Substitutions in a nanobody against a PaaI family thioesterase

Target, a PaaI family thioesterase from Phenylobacterium sp.: MTREEQLRAFLDRSPYLRFLGMTAGLAGDEVTSVLPFSPHLIGNTLQPSLHGGVIGAFLETTALAQLALTQPADRKPRTLDITIEYLRPGRALTTYARADLRKVGRRVANVQVEAWQETRSQPVAALRGHFILAED

Starting nanobody, numbered sequentially along the chain: ELQLVESGGGLVQAGGSLTVSCAASGRTSDIFQMGWSRQAPGKERELVAVITNSGTINYADTVKGRFTISRDNAKNTLYLQMNSLKPEDTAMYYCAALVLGDGPKTYWGQGTQVTVSG

Folding the sequences together gives this model.
């Protein structure tokens, strides 16, 4: 099973991604998540910006997608704990995210994720967390 | 160097159908996804539909069930079949292509006007 097929299988098991309109693709082994702007994702009608819960789910899903590529295709990494920093308001623009696998152990992984819109050096949000890899 | 050229826009009566096309040329092998967005006068550009290189398709709720996106990889051409058109579908329709890499980049066409009279 190719990396692209593994990613597709993970995304097919994640029906929340389709609600968000999120897509993801590979450049080498690196997953890039893409969240196109859609009006139904705005959380504040008085200030048109992306809802913070949407950005959080986008970051978490990006971490899980990248981790899934390190696991057998029938395994599903799970979130243990996460901290999310909302660095800048999300604008009505496409949002990208990529994960950095800080450490991938046997049972637990440490992952960082940044989301950005215009410039990767100016992220709108970041996630740090630990994820469970064990089959138990 | 990736270029996108839309065509097929025009005037159509409410309830009618229209297909718009987008021809891609240049560095087409690197395209991760293509899509359609639209912009009505005085409104922000909104996503209509996307299709990835693996065939994943998403539609905006406002067009789901009426519009169909498809891609002919041999011709590097993206299509949007629009059925049951409404006056509120009147907009400039833009083709977009996303190329991944170190920095993802979106390329846009110049747009094709669709006007639905009703």
């Amino acid at each position: 099973m190719t990396r692209e097929e593994q990613l597709r299988a993970f995304l097919d098991r994640s029906p929340y991604l389709r609600f968000l309109g999120m897509t993801a693709g590979l450049a080498g082994d690196e997953v890039t998540s893409v969240l196109p702007f859609s009006p139904h994702l705005i959380g504040n009608t008085l200030q048109p910006s992306l809802h913070g819960g949407v950005i959080g789910a986008f970051l978490e899903t990006t971490a899980l997608a990248q981790l899934a590529l390190t696991q057998p295709a029938d395994r599903k990494p799970r979130t243990l704990d996460i901290t999310i920093e909302y660095l800048r308001p999300g604008r009505a623009l496409t949002t990208y995210a990529r994960a950095d696998l800080r450490k991938v152990g046997r049972r637990v992984a440490n992952v960082q994720v940044e989301a950005w819109q215009e410039t990767r050096s100016q992220p709108v949000a970041a996630l740090r967390g630990h994820f469970i890899l064990a089959e138990d | 160097e990736l270029q996108l050229v839309e065509s097929g826009g025009g005037l159509v009566q409410a309830g009618g159908s229209l297909t718009v096309s987008c021809a891609a040329s240049g560095r087409t092998s690197d395209i991760f996804q293509m899509g359609w967005s639209r912009q009505a006068p005085g409104k922000e550009r909104e996503l209509v539909a996307v299709i990835t290189n693996s065939g994943t398709i998403n539609y905006a709720d406002t067009v789901k069930g009426r519009f169909t996106i498809s891609r002919d990889n041999a011709k590097n051409t993206l299509y949007l079949q629009m059925n049951s058109l409404k006056p509120e579908d009147t907009a400039m329709y833009y083709c977009a292509a996303l190329v991944l890499g170190d920095g993802p980049k979106t390329y846009w066409g110049q747009g094709t006007q669709v006007t639905v009279s009703g």

All structures and outcomes here were computed, and none came from a binding measurement.

1. Phe32Trp made predicted affinity fall sharply from that of the starting design, the first baseline. In CDR1, Phe32 had rested against target strand residues Thr23, Ala24 and Gly25, whereas the mutant could not be placed reliably on the target. The larger indole ring probably did not fit so close to the strand. Phe32 was kept.

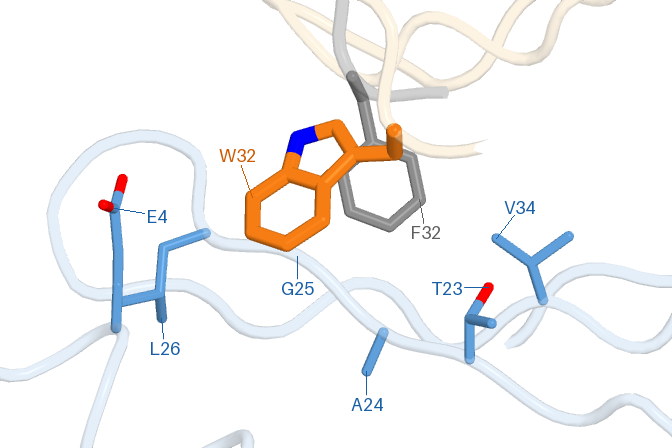
Phe32Trp, with the old side chain in gray, the new one in orange and target residues, including Thr23, Ala24 and Gly25, in blue. Dashes in these pictures mark polar contacts in a single prediction; only those that persist from model to model count as bonds in the text.

2. Leu98Ile was superior by the score and became the baseline. In CDR3, Leu98 had packed against target Val34 and Tyr96, while isoleucine only grazed these and Thr94. Elsewhere, binder Gln33 gained packing on target Thr23, and the backbone of binder Ser54 hydrogen-bonded to target Arg8. The branched side chain may have let neighbouring loops settle better.

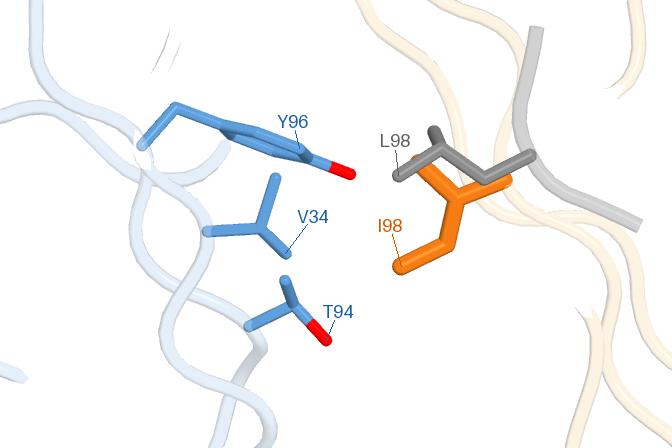
Leu98Ile beside target Val34, Thr94 and Tyr96.

3. With Gly103Glu, predicted affinity rose, and the substitution was carried forward. The CDR3 glycine had made no lasting contact. Glutamate brushed target Arg120, and the backbone of binder Asp102 gained a hydrogen bond to the same arginine. An acidic side chain plausibly suited this positively charged loop residue.

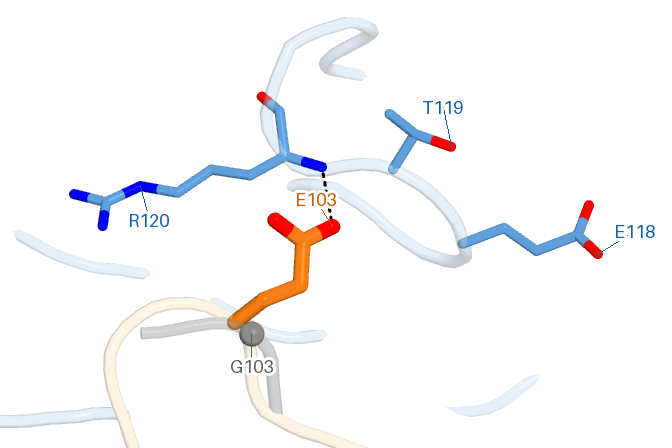
Gly103Glu with target Glu118, Thr119 and Arg120.

4. The Pro104Asp mutant was expected to be a much weaker binder and was dropped. The CDR3 proline had lain against target Tyr96, Arg98 and Trp116, and with aspartate no dependable binding pose emerged. The ring likely supplied both loop rigidity and a nonpolar surface for the aromatic side chains, which aspartate could not replace.

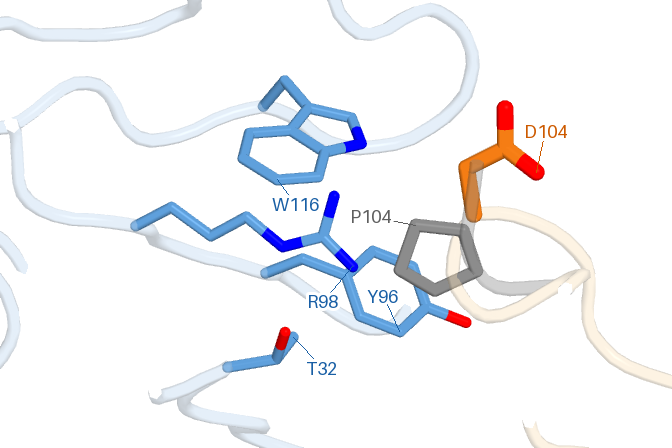
Pro104Asp laid onto the earlier design's pose, with target Thr32, Tyr96, Arg98 and Trp116.

5. Thr106Glu raised predicted affinity greatly and gave the new baseline. This CDR3 position exchanged a hydrogen bond to target Tyr96 for one to Thr94, and binder Asn58 gained a hydrogen bond to the backbone of target Met22. The longer side chain may have reached a better placed polar partner.

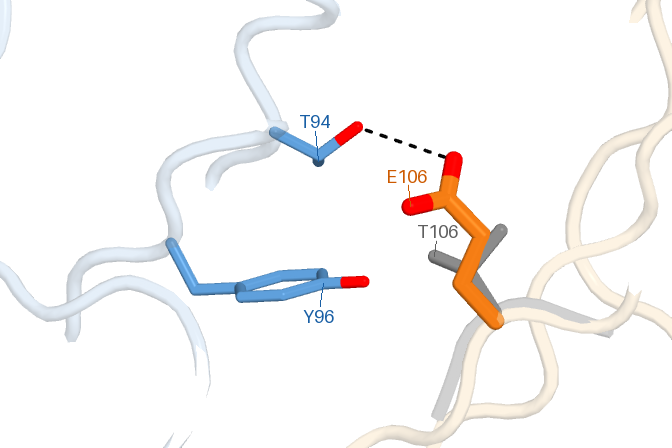
Thr106Glu near target Thr94 and Tyr96.

6. Glu106Tyr was far inferior by the score, so glutamate stayed. Tyrosine leaned on target Thr94 without the hydrogen bond. Binder Gln33 and Glu46 lost their packing on target Thr23 and Pro39, respectively, and binder Asn58 lost its bond to target Met22. These scattered losses suggested that the bulky ring shifted the whole nanobody.

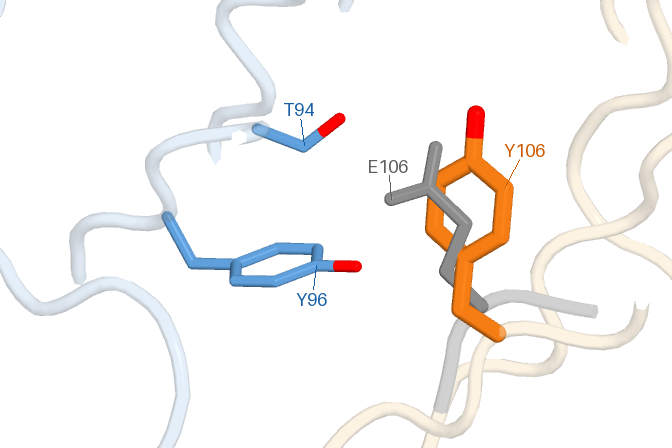
Glu106Tyr with target Thr94 and Tyr96.

7. Thr56Ser left predicted affinity about level and was not adopted. In CDR2, Thr56 had only skimmed Arg8 on a target helix. Serine formed a hydrogen bond with that arginine, while the bond from binder Asn58 to target Met22 disappeared. Either the changes offset each other or neither mattered much.

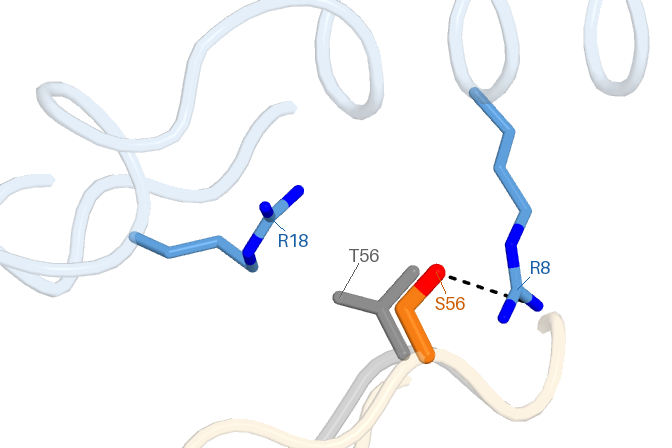
Thr56Ser alongside target Arg8 and Arg18.

8. Thr56Asp was comparable to the baseline by the score, and threonine remained. In place of the faint contact with target Arg8, aspartate packed against it and formed salt bridges with both Arg8 and Arg18. The charges were complementary, but the cost of removing water from them may have cancelled the benefit.

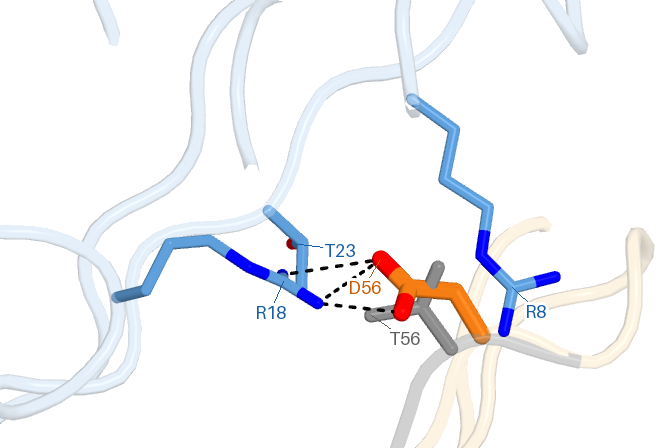
Thr56Asp with target Arg8, Arg18 and Thr23.

9. Predicted affinity fell steeply with Leu100Asp, which was discarded. The CDR3 leucine had covered target Gly25 and Thr32, and aspartate instead formed a salt bridge with target Arg98. Binder Phe32 traded target Ala24 for Thr32, binder Ser54 and Ile98 gained contacts, and binder Gln33 and Glu46 lost packing. The new interactions apparently could not replace nonpolar cover over the target's strands.

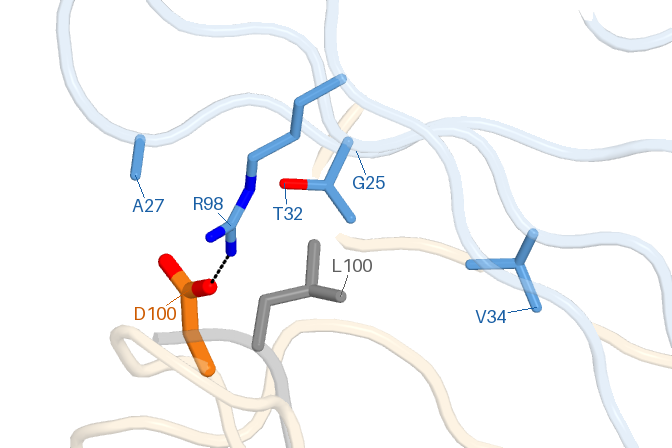
Leu100Asp among target Gly25, Ala27, Thr32, Val34 and Arg98.

10. Asn58Gln was expected to bind about as strongly as the baseline, which stood. At this CDR2 position, glutamine preserved the hydrogen bond to the backbone of target Met22 and added packing against Gly21. The target loop seemed to accommodate the longer amide without rewarding it.

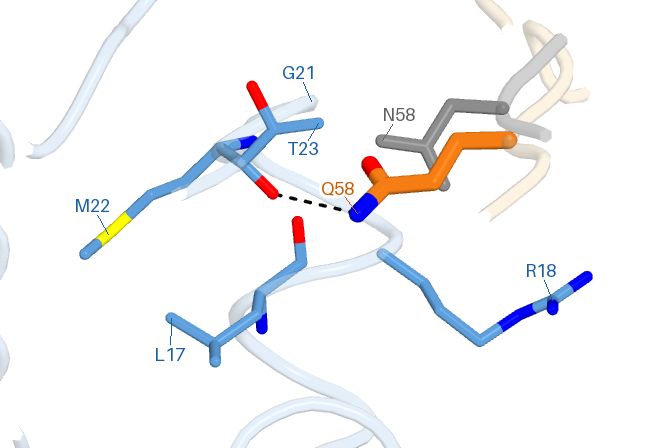
Asn58Gln near target Arg18, Gly21, Met22 and Thr23.

11. Thr56Ile made little difference by the score and was set aside. Isoleucine turned the glancing contact with target Arg8 into fuller packing, while binder Phe32 lost contact with target Val34. With hydroxyl, acidic and nonpolar side chains all faring alike, position 56 appeared to contribute little.

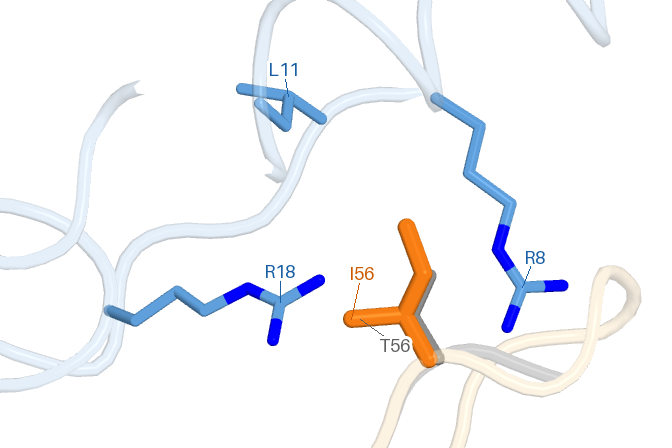
Thr56Ile with target Arg8, Leu11 and Arg18.

12. With Val50Ile, predicted affinity was essentially unchanged, and valine was retained. The CDR2 valine had lightly touched target Thr23 and Pro36, and isoleucine sat just as loosely by Gly21 and Thr23. Binder Asn58 again lost its bond to target Met22 at no evident cost, suggesting that this bond was dispensable.

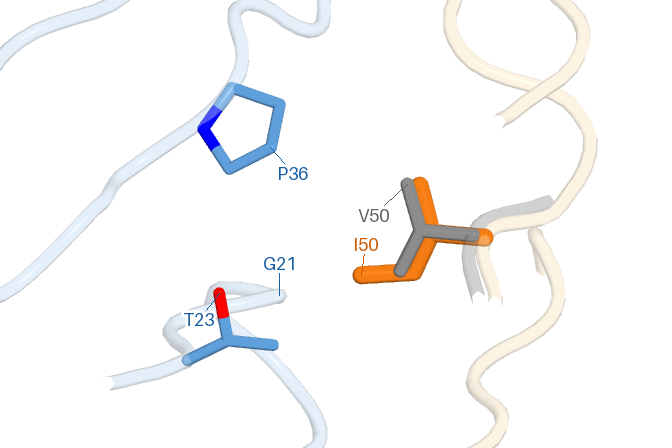
Val50Ile beside target Gly21, Thr23 and Pro36.

13. The Ile57Tyr mutant roughly tied with the baseline by the score and did not replace it. Neither side chain at this CDR2 position made a persistent contact with the target, which probably explained why the aromatic ring was tolerated.

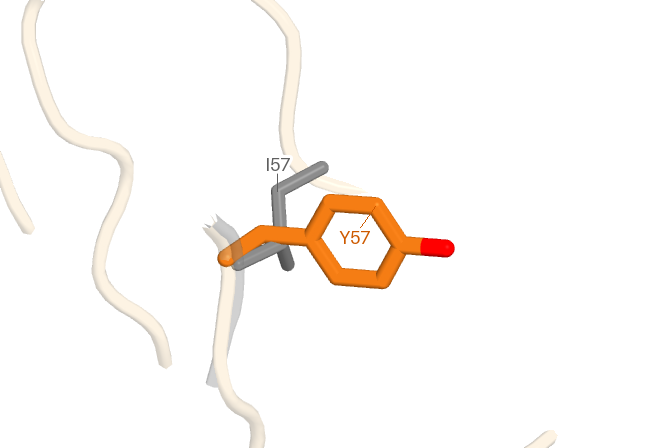
Ile57Tyr, with no target residue near enough to be drawn.

14. Predicted affinity held about steady with Asp102Glu, so aspartate stayed. Both CDR3 residues hydrogen-bonded to target Arg98 and Arg120 through their own backbone. Lengthening the side chain while keeping its charge presumably left that backbone in place.

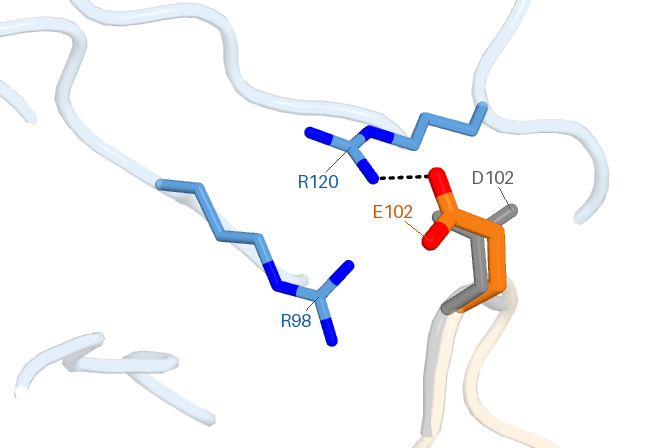
Asp102Glu with target Arg98 and Arg120.

15. Asn58Thr was expected to be neither a clearly stronger nor a clearly weaker binder, and was not kept. Threonine gave up the bond to target Met22 and made only marginal contact with Arg18 and Gly21. Binder Thr56 gained a hydrogen bond to target Arg8, while binder Gln33 lost packing on target Thr23. An amide at position 58 therefore seemed optional.

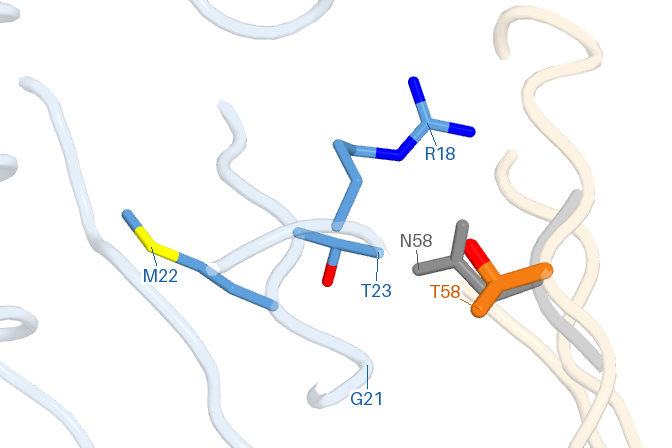
Asn58Thr alongside target Arg18, Gly21, Met22 and Thr23.

16. Glu106Gly was inferior by the score, and the baseline was retained. Removing the side chain abolished the hydrogen bond to target Thr94 and left a faint contact with Tyr96. The penalty was smaller than with tyrosine, consistent with a cost for losing the bond and a further cost for a poorly fitting side chain.

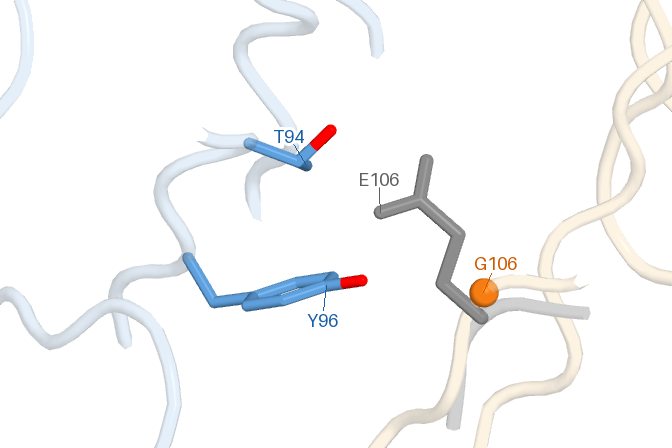
Glu106Gly near target Thr94 and Tyr96.

The best design overall was Leu98Ile/Gly103Glu/Thr106Glu. It was expected to be a much stronger binder than the starting nanobody, and its interface was modelled with confidence.

Final sequence: ELQLVESGGGLVQAGGSLTVSCAASGRTSDIFQMGWSRQAPGKERELVAVITNSGTINYADTVKGRFTISRDNAKNTLYLQMNSLKPEDTAMYYCAAIVLGDEPKEYWGQGTQVTVSG

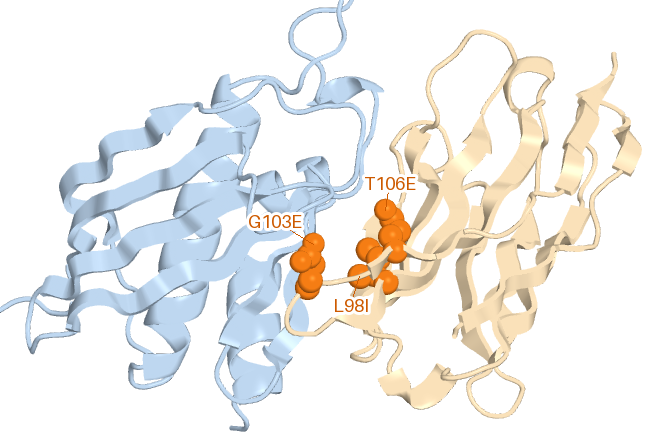
The whole final complex, with the target in pale blue, the binder in pale orange and the side chains that differ from the start as orange spheres.

The predictions favored a binder that laid closely fitting nonpolar side chains on the target's strands: Phe32 on target Ala24, Gly25 and Val34, Leu100 on target Gly25 and Thr32, and Pro104 on target Tyr96 and Trp116. At binder position 98, isoleucine was preferred to leucine despite its lighter contact.

Around this core, they favored polar contacts from CDR3. Glutamate at 106, bonded to target Thr94, outperformed threonine, tyrosine and glycine. Glutamate at 103 outperformed glycine, and in the final model it packed against target Arg120 and bonded to its backbone. The backbones of binder Gly101 and Asp102 engaged target Arg98, with Asp102 also reaching Arg120. Binder Gln33, Glu46, Leu47, Thr52 and Ser54 made further contacts but were never varied.

The substitutions tried at binder positions 50, 56, 57, 58 and 102 were about neutral, even when they added hydrogen bonds or salt bridges. The changes to avoid, by these predictions, were tryptophan at 32, aspartate in place of the nonpolar residues at 100 or 104, and replacements at 106 that gave up the hydrogen bond to target Thr94.